The surface at stake is a largely helical patch of a PadR family transcriptional regulator from Thermotogae, possibly one domain of the full protein. Its middle is greasy, rich in phenylalanine, methionine and proline, while its edges carry basic residues on one side and glutamates on another. The binder is a 90-residue minibinder that lays two of its helices, the first and the fourth, across this patch. Every structure and every outcome described here is computed, and none has been tested at the bench.

Target: MNERHLFVKFPRMWHHAMILLLLMDKPSHGYELFERMSEFGCKVTGTGPKGNLYRFLQELEEQNLISCSWEHSGNGPGRKIYYITPTGIRKIKILQNDFRRIQSRIEHFMHRSEDLIEERVTEQKLR

Starting binder: SEEDEKDEAMYEAMMKALAKFMLKVAELKKKGELNEESAKKLVEKFKDKALKEFKNDPKLRKYYSDDEIEMPVNFLKFLFSLISQKVLNQ

Co-folded model of the target and the binder:
Amino acid sequence: MNERHLFVKFPRMWHHAMILLLLMDKPSHGYELFERMSEFGCKVTGTGPKGNLYRFLQELEEQNLISCSWEHSGNGPGRKIYYITPTGIRKIKILQNDFRRIQSRIEHFMHRSEDLIEERVTEQKLR
Amino acid sequence: SEEDEKDEAMYEAMMKALAKFMLKVAELKKKGELNEESAKKLVEKFKDKALKEFKNDPKLRKYYSDDEIEMPVNFLKFLFSLISQKVLNQ
């Protein structure tokens, strides 16, 4: 995957990685996971309530990176609890390498943006 | 490939949005009008502009729904914040 494709795909990769990392810390229900992601500074948006989060969970489950079980409390309908799988733990290692590549790309972007901003500040006429 | 075309269209749109933001940051800095408050307002303004522009871009609408556009725009907002904070710390 070239660097431009990696850069564009980073937001989805980031959300997948955050879910995997949080579930490696502890299993969670979907609502709890939504709150935990928000506290970590990773907002999940979409039309309808939590729609993007459940899409990510479905994608991760289809790749066998997470699994779920039904948990029934005496006070309500059953809820899915999500767990990271051994395959999901291995995916975190792969994502670490991808994130190092993305980090290098962001560093290059920051350097280039500093140069371009400096050129505009020192050059004639910004309007 | 079709996936390559989709990614290139989004990459191009993101780079244009970043360029517009960088030019405005430079303008405010040159005028002495860049501070923590104005930077935060600028980030929100340009995030909202990018969201509207992406939703109305025919090249993006070929591949992306409204919901699919929000995530790249939120990534842009993060990058706008990094740029403004870097410039403020100079």
């Amino acid at each position: 995957m070239n660097e431009r494709h990696l850069f564009v795909k980073f937001p989805r990769m980031w959300h997948h990685a955050m879910i995997l990392l949080l579930l490696m810390d502890k299993p969670s229900h979907g609502y709890e996971l939504f709150e935990r992601m928000s506290e970590f500074g990773c907002k999940v948006t979409g039309t309808g309530p939590k729609g993007n989060l459940y899409r990510f969970l479905q994608e991760l489950e289809e790749q066998n990176l997470i699994s779920c079980s039904w948990e029934h409390s005496g006070n309500g309908p059953g809820r899915k609890i999500y767990y990271i799988t051994p395959t999901g733990i291995r995916k975190i290692k792969i994502l670490q390498n991808d994130f190092r590549r993305i980090q290098s790309r962001i560093e290059h972007f920051m350097h280039r943006s500093e140069d371009l901003i400096e050129e505009r500040v020192t050059e004639q006429k910004l309007r | 490939s079709e996936e390559d075309e989709k990614d290139e269209a989004m990459y191009e749109a993101m780079m244009k949005a970043l360029a517009k933001f960088m030019l405005k940051v430079a303008e405010l800095k040159k005028k002495g009008e860049l501070n923590e408050e104005s930077a935060k307002k600028l980030v929100e303004k340009f995030k909202d502009k990018a969201l509207k522009e992406f939703k109305n871009d025919p090249k993006l609408r070929k591949y992306y729904s409204d919901d699919e556009i929000e995530m790249p725009v939120n990534f842009l907002k993060f990058l706008f914040s990094l740029i403004s904070q870097k410039v403020l710390n100079q």

In the starting design, binder helix 1 sets Y11, M14 and M15 against the target's F7, with Y11 also hydrogen-bonded to the target's R105. Binder acids E3, D7 and E8 face the target's K9 and R4. Further along, binder M22 meets the target's S113 and I117. On binder helix 4, M71 and F75 cover the target's P11 and its neighbors, I83 rests against F109, and K86 pairs with E114. This is the first working design, and each later design is compared with the working design of its moment.

After E27I/K86P, the binder is predicted to hold on to the target far more loosely than the working design does. E27, on helix 1, had no steady contact with the target. K86, on helix 4, lay along the target's M110 and E114 and formed a salt bridge with E114. The variant has no reliably placed complex, so its new contacts cannot be read. Proline has no charge to offer E114 and tends to disrupt helices, which may be part of the reason. The working design stays.

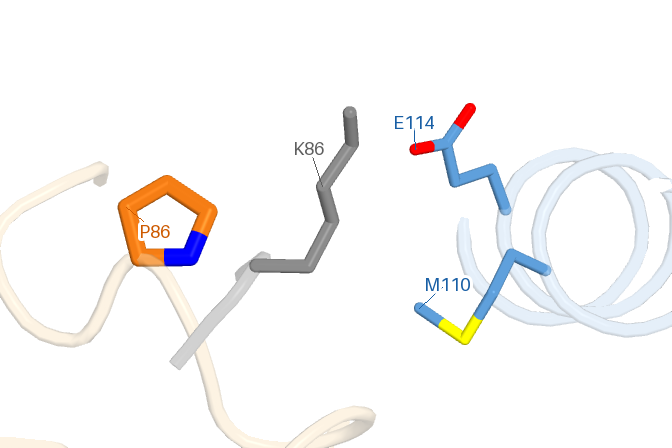
K86P in the binder, laid onto the earlier design's pose, with the old side chain gray, the new one orange and target residues M110 and E114 blue. The close-ups each come from a single predicted structure, whose polar contacts are dashed; the text counts only contacts that most of the models share.

By the model's reckoning, the E70R/M71P/I83Y variant is a far weaker binder than the working design. All three positions are on helix 4. E70 only grazed the target's G46, M71 covered P11, R12, H15 and F56, and I83 rested on F109. Again the complex is not placed with confidence. Proline is shorter and stiffer than methionine, so it probably covers that broad patch less well, though the mutations cannot be separated. None is kept.

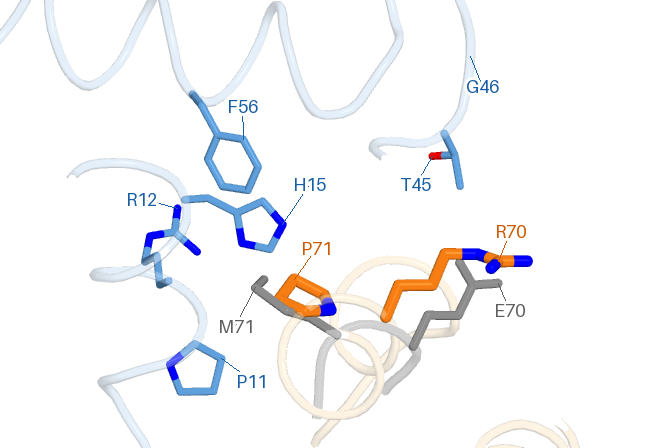
M71P and E70R in the binder, near target residues P11, R12, H15, T45, G46 and F56.

Scoring M10F/M14Y/F75W suggests much poorer binding to the target. On helix 1, M10 touched the target's V8 and M14 touched F7; on helix 4, F75 sat among F7, F10 and P11. The model gives no dependable position for the new side chains. All three are bulky aromatics, and one or more may be too large for the space available. The working design is unchanged.

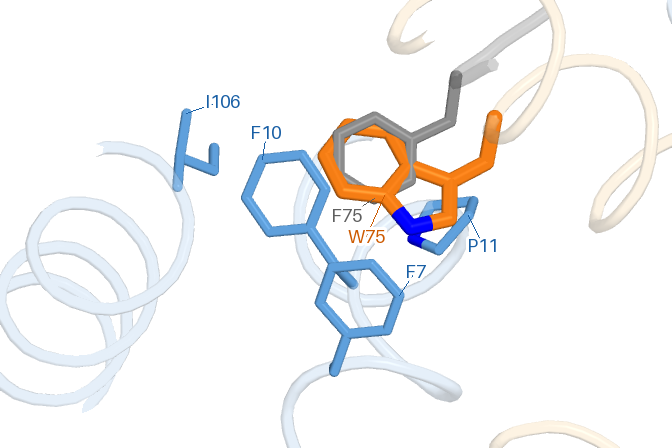
F75W in the binder, near target residues F7, F10, P11 and I106.

The entry for M71I/K86R lists its predicted effect on binding as favorable. On helix 4, I71 keeps the contacts with the target's P11, H15 and F56, trading R12 for N52. R86 still lies along M110 and E114, but now forms salt bridges with both E107 and E114. Nearby, the backbone of binder D67 gains a hydrogen bond to the target's N52. Arginine's long, charged side chain plausibly suits this acidic pair, although M71I came with it and may share the credit. Both mutations carry forward.

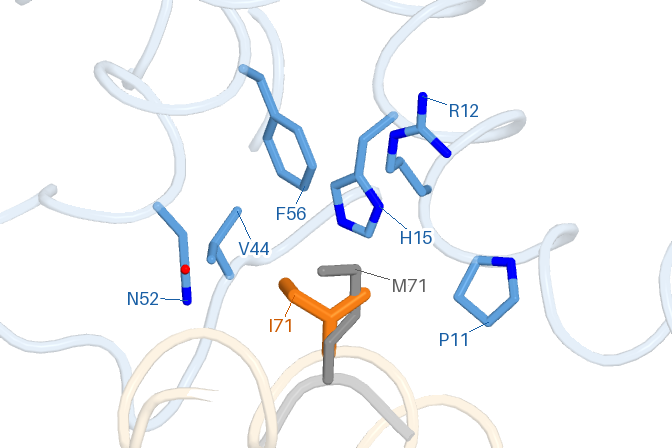
M71I in the binder, near target residues P11, R12, H15, V44, N52 and F56.

After Y64W/E68D/N74D, the binder is predicted to hold on to the target about as tightly as the working design does. W64, in a loop, settles on the target's V8, which Y64 only brushed. On helix 4, D68 forms salt bridges with R12 and R55, where E68 merely lay against R55, and D74 reaches T45 more firmly than N74 did. In exchange, the D67 backbone hydrogen bond to N52 goes, as do the contacts of I71 with H15 and N52. Gains and losses may simply cancel. The working design stays.

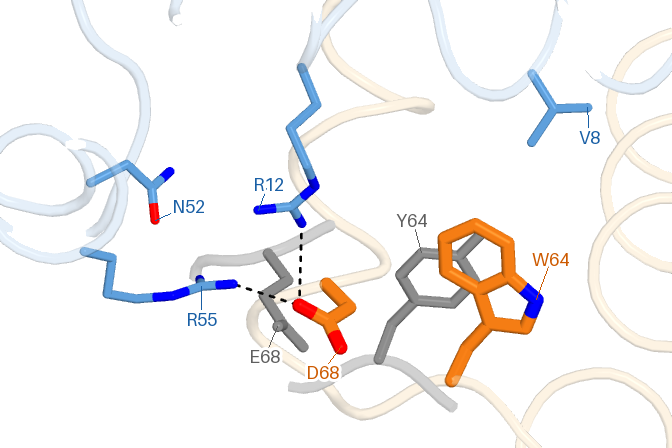
E68D and Y64W in the binder, near target residues V8, R12, N52 and R55.

By the model's reckoning, the D7Y/E70L/F75I variant is a far weaker binder than the working design. D7, on helix 1, touched the target's H5 and V8 and formed a salt bridge with K9. On helix 4, E70 skimmed the loop at T45, G46 and T47, while F75 sat among F7, F10 and P11. The variant's pose is too uncertain to show what replaced these contacts. Isoleucine lacks the aromatic ring that phenylalanine offers the target's own rings, a possible cause among three mutations. None is kept.

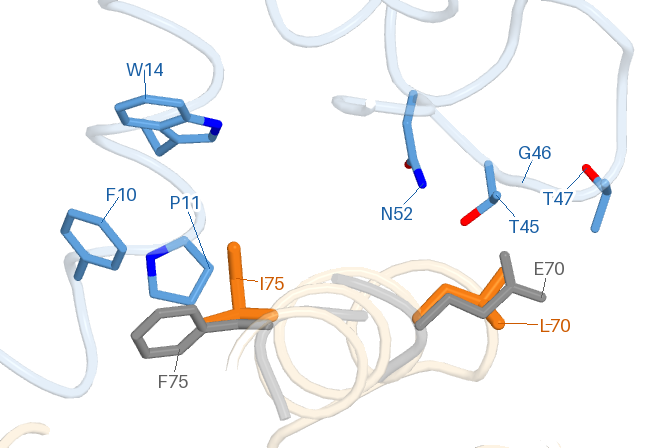
F75I and E70L in the binder, near target residues F10, P11, W14, T45, G46, T47 and N52.

Scoring D7Y/I71M/L82E/I83L suggests better binding to the target. On helix 1, Y7 gives up the salt bridge with the target's K9 but still touches K9, H5 and V8. On helix 4, M71 regains R12 and keeps P11 and F56 while losing H15 and N52, and E82 stays against M110 as L82 did. L83 touches M110, S113 and I117, where I83 reached only M110. Elsewhere, M22 gains L116, A26 gains I117 and F75 gains I106, while the E3 salt bridge with K9 and the D67 backbone hydrogen bond to N52 are lost. Leucine's different branching may let it reach more of this surface, but no mutation is isolated. All four join the working design.

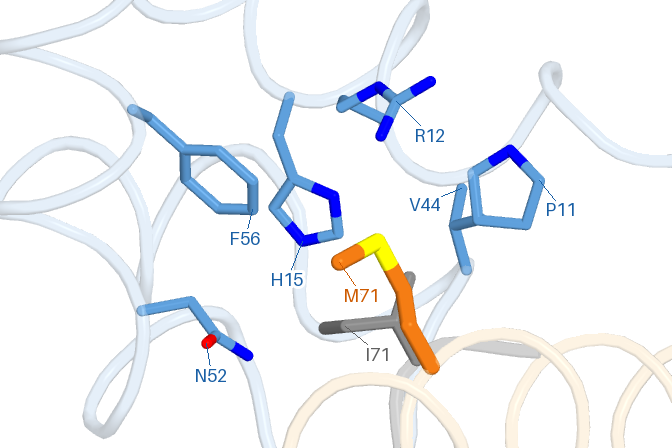
I71M in the binder, near target residues P11, R12, H15, V44, N52 and F56.

The entry for M22V/E68D/N74D lists its predicted effect on binding as favorable. V22, on helix 1, keeps the target's S113 and L116 and adds I117. On helix 4, D68 forms a salt bridge with R55, which E68 did not steadily contact, and D74 hydrogen-bonds to T45, where N74 only grazed T47. E70 now touches G46. Lost are Y7's contact with V8, L23's with R120 and the salt bridge between K29 and E118. The new charge pairing at R55 probably helps, but the three mutations arrive together. All are carried forward.

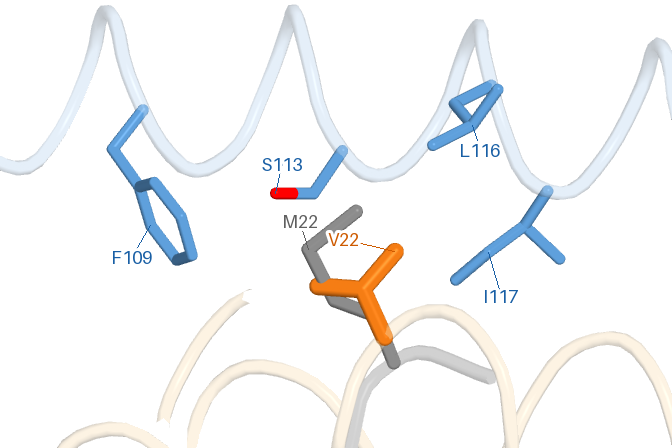
M22V in the binder, near target residues F109, S113, L116 and I117.

After F75M/R86D, the binder is predicted to hold on to the target far more loosely than the working design does. Both positions are on helix 4. M75 keeps the target's F7, F10 and P11 but loses I106. R86 had bridged to E107 and lain along M110 and E114; D86 instead puts a negative charge near the negative E114. Repulsion there is a likely contributor, with F75M as a possible second. The working design stays.

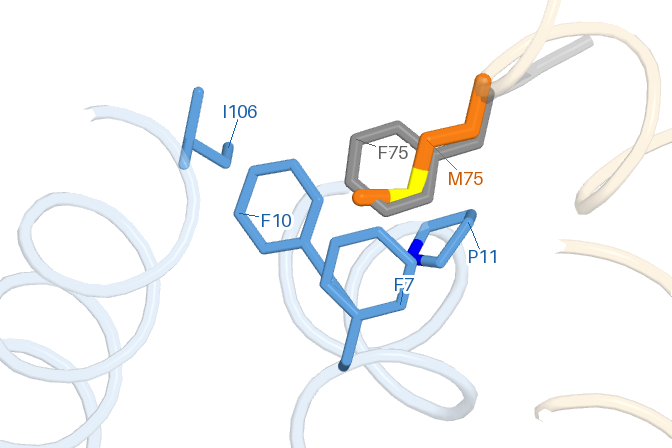
F75M in the binder, near target residues F7, F10, P11 and I106.

By the model's reckoning, the L23R/L83F/R86I variant is a far weaker binder than the working design. On helix 1, L23 had grazed the target's R120, and R23 finds no steady partner. On helix 4, F83 keeps M110, S113 and I117, and I86 keeps M110 and E114 but loses the salt bridge with E107. Binder Q90 gains a hydrogen bond to E114, while Y11 loses its packing against R105. Uncharged isoleucine cannot answer the target's glutamates, which may matter here. None of the three is kept.

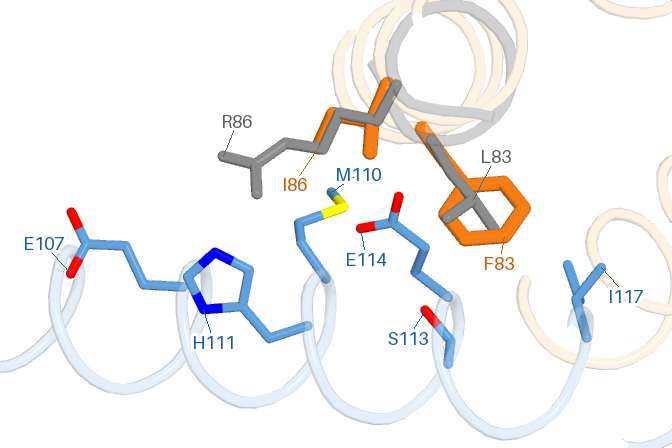
L83F and R86I in the binder, near target residues E107, M110, H111, S113, E114 and I117.

Scoring L83Y/R86H suggests much poorer binding to the target. Y83 holds only the target's M110, giving up S113 and I117. H86 hydrogen-bonds to E114 but loses M110 and the salt bridge with E107. On helix 1, V22 loses S113, V25 loses I117 and A26 loses R120. Histidine is shorter than arginine and often uncharged, so it may be a poor substitute, though L83Y could weigh as much. The working design is unchanged.

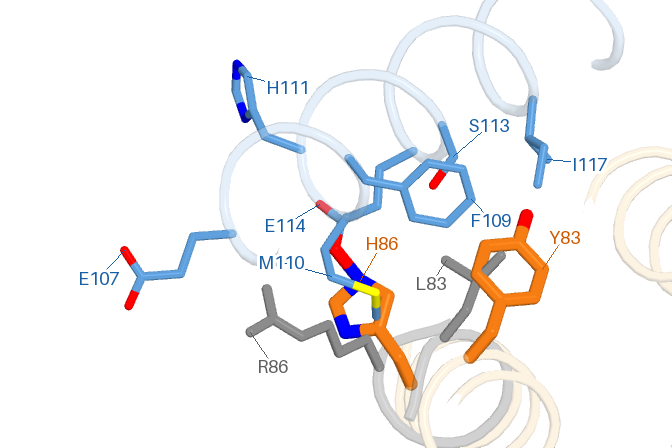
L83Y and R86H in the binder, near target residues E107, F109, M110, H111, S113, E114 and I117.

The entry for L18F/Y64H/F75Y lists its predicted effect on binding as unfavorable. F18, on helix 1, stays on the target's F109 as L18 did. H64, in the loop, loses the light touch on V8. Y75, on helix 4, keeps F7, F10 and P11 but not I106. Binder M15 gains F109, while V22 loses S113. Tyrosine brings a polar hydroxyl to a mostly greasy site, one possible reason among three mutations. None carries forward.

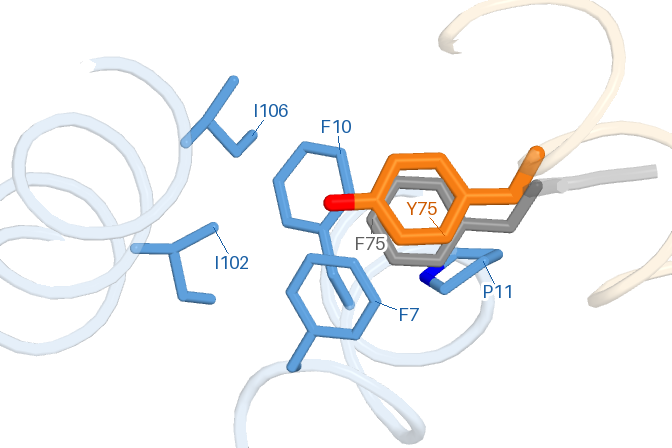
F75Y in the binder, near target residues F7, F10, P11, I102 and I106.

After D4P/Y11H/D67N/D74N, the binder is predicted to hold on to the target about as tightly as the working design does. On helix 1, P4 keeps only a light touch on the target's H5, and H11 gives up F7 and V8 but holds R4 and its hydrogen bond to R105. On helix 4, N67 loses T47, and N74 swaps its hydrogen bond to T45 for contact with G46. Histidine, like tyrosine, can hydrogen-bond, which may soften the loss of greasy contact. The working design stays.

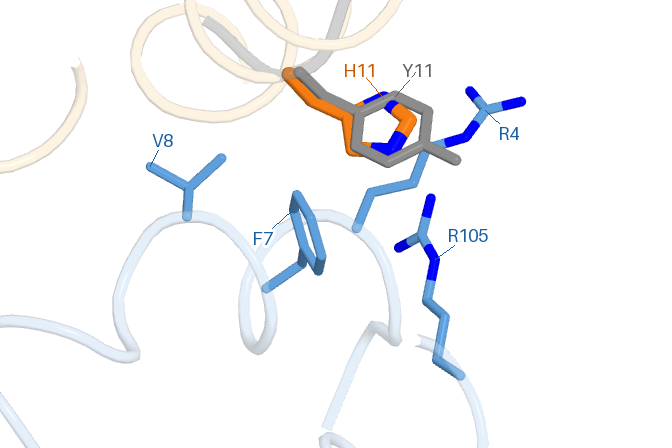
Y11H in the binder, near target residues R4, F7, V8 and R105.

By the model's reckoning, the L23D/V87W variant is a far weaker binder than the working design. Yet D23, on helix 1, gains a salt bridge with the target's R120, and W87, on helix 4, adds E114 and E118 to the contact V87 made with I117. Y11 loses its packing on R105, and E70 loses G46. The contacts do not account for so large a drop; tryptophan's bulk may strain the fit. Neither mutation is kept.

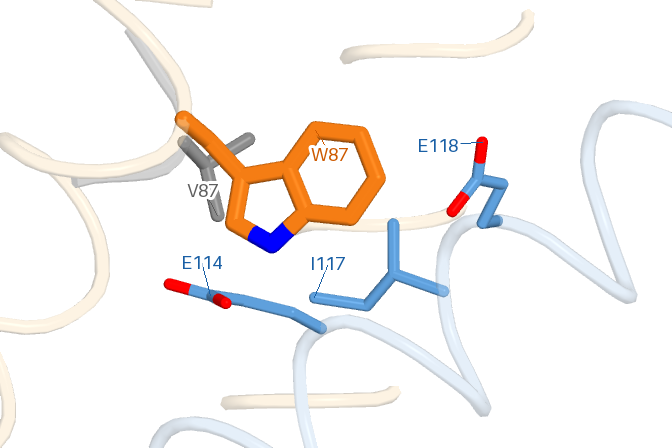
V87W in the binder, near target residues E114, I117 and E118.

Scoring D4E/E8S/E82Y suggests unchanged binding to the target. On helix 1, E4 gains a hydrogen bond to the target's H5, while S8 loses both E8's salt bridge with R4 and its hydrogen bond to H5. On helix 4, Y82 keeps M110 and adds I106. R86 gains a salt bridge with E114, but D74 loses its hydrogen bond to T45. New contacts may offset the missing charge at position 8. The working design stays.

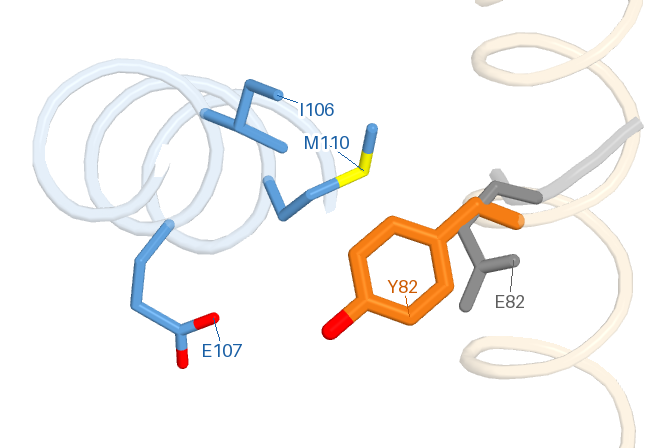
E82Y in the binder, near target residues I106, E107 and M110.

The entry for Y11W/R86M lists its predicted effect on binding as unfavorable. W11, on helix 1, keeps the target's R4, F7 and V8 but loses R105 and the hydrogen bond to it. M86, on helix 4, keeps M110 and E114 but loses the salt bridge with E107. Q90 gains a hydrogen bond to E114, while L83 loses I117. Methionine's lack of charge beside two glutamates may explain part of this. Neither mutation is kept.

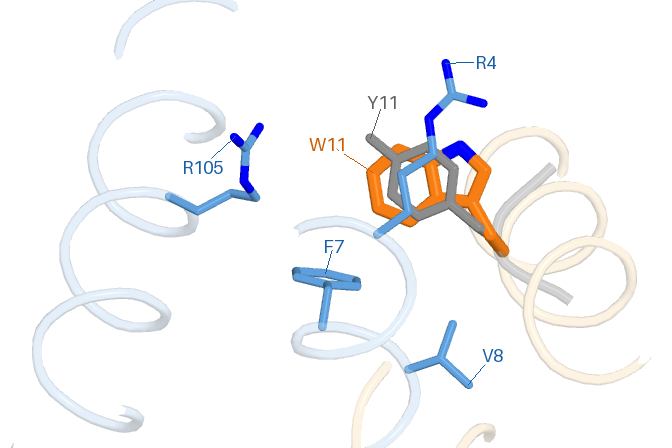
Y11W in the binder, near target residues R4, F7, V8 and R105.

The best design overall is therefore the one built by M22V/E68D/N74D, predicted to bind far better than the starting design. It differs from the start by D7Y, M22V, E68D, N74D, L82E, I83L and K86R, with M71 back to its original identity.

Final binder: SEEDEKYEAMYEAMMKALAKFVLKVAELKKKGELNEESAKKLVEKFKDKALKEFKNDPKLRKYYSDDDIEMPVDFLKFLFSELSQRVLNQ

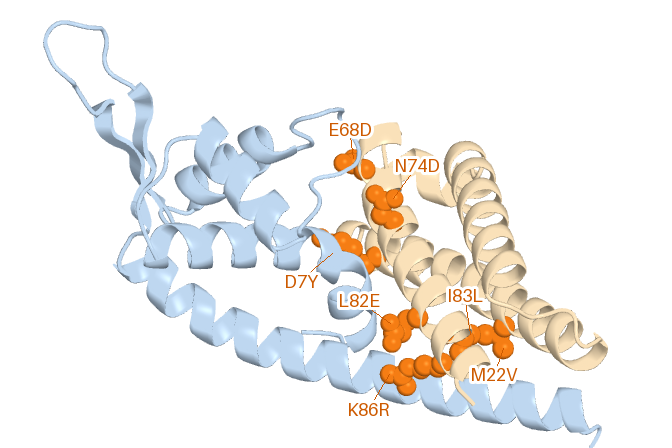
The whole final complex, with the target pale blue, the binder pale orange and the side chains that differ from the start shown as orange spheres.

What does this target want from a binder? The predictions favor a greasy center framed by well-placed charges. At position 75, facing the target's F7, F10 and P11, they favor phenylalanine: tryptophan, isoleucine, methionine and tyrosine all appear in weaker variants, though never alone. At 86, they favor a long, positive side chain for E107 and E114. Arginine arrives with a gain, while proline, aspartate, isoleucine, histidine and methionine all accompany losses.

At 71, methionine and isoleucine both occur in improved designs, so a flexible or branched greasy residue seems acceptable, and proline is best avoided. Leucine at 83 and valine at 22 suit the surface around S113 and I117; phenylalanine or tyrosine at 83 is a risk, as is tryptophan at 87. Tyrosine at 11 is the safer choice, although histidine appears in a variant that holds even. Aspartate at 68 and 74 fits R55 and T45, but the gain was shared, and asparagine at 74 also appears without a net loss.

Positions 4, 8 and 82 look more forgiving, since each changes in a variant that holds even. The broad cautions are to avoid negative charge beside the target's glutamates, and not to count contacts as proof of better binding. Because most mutations were tried in company, these remain preferences to test one at a time.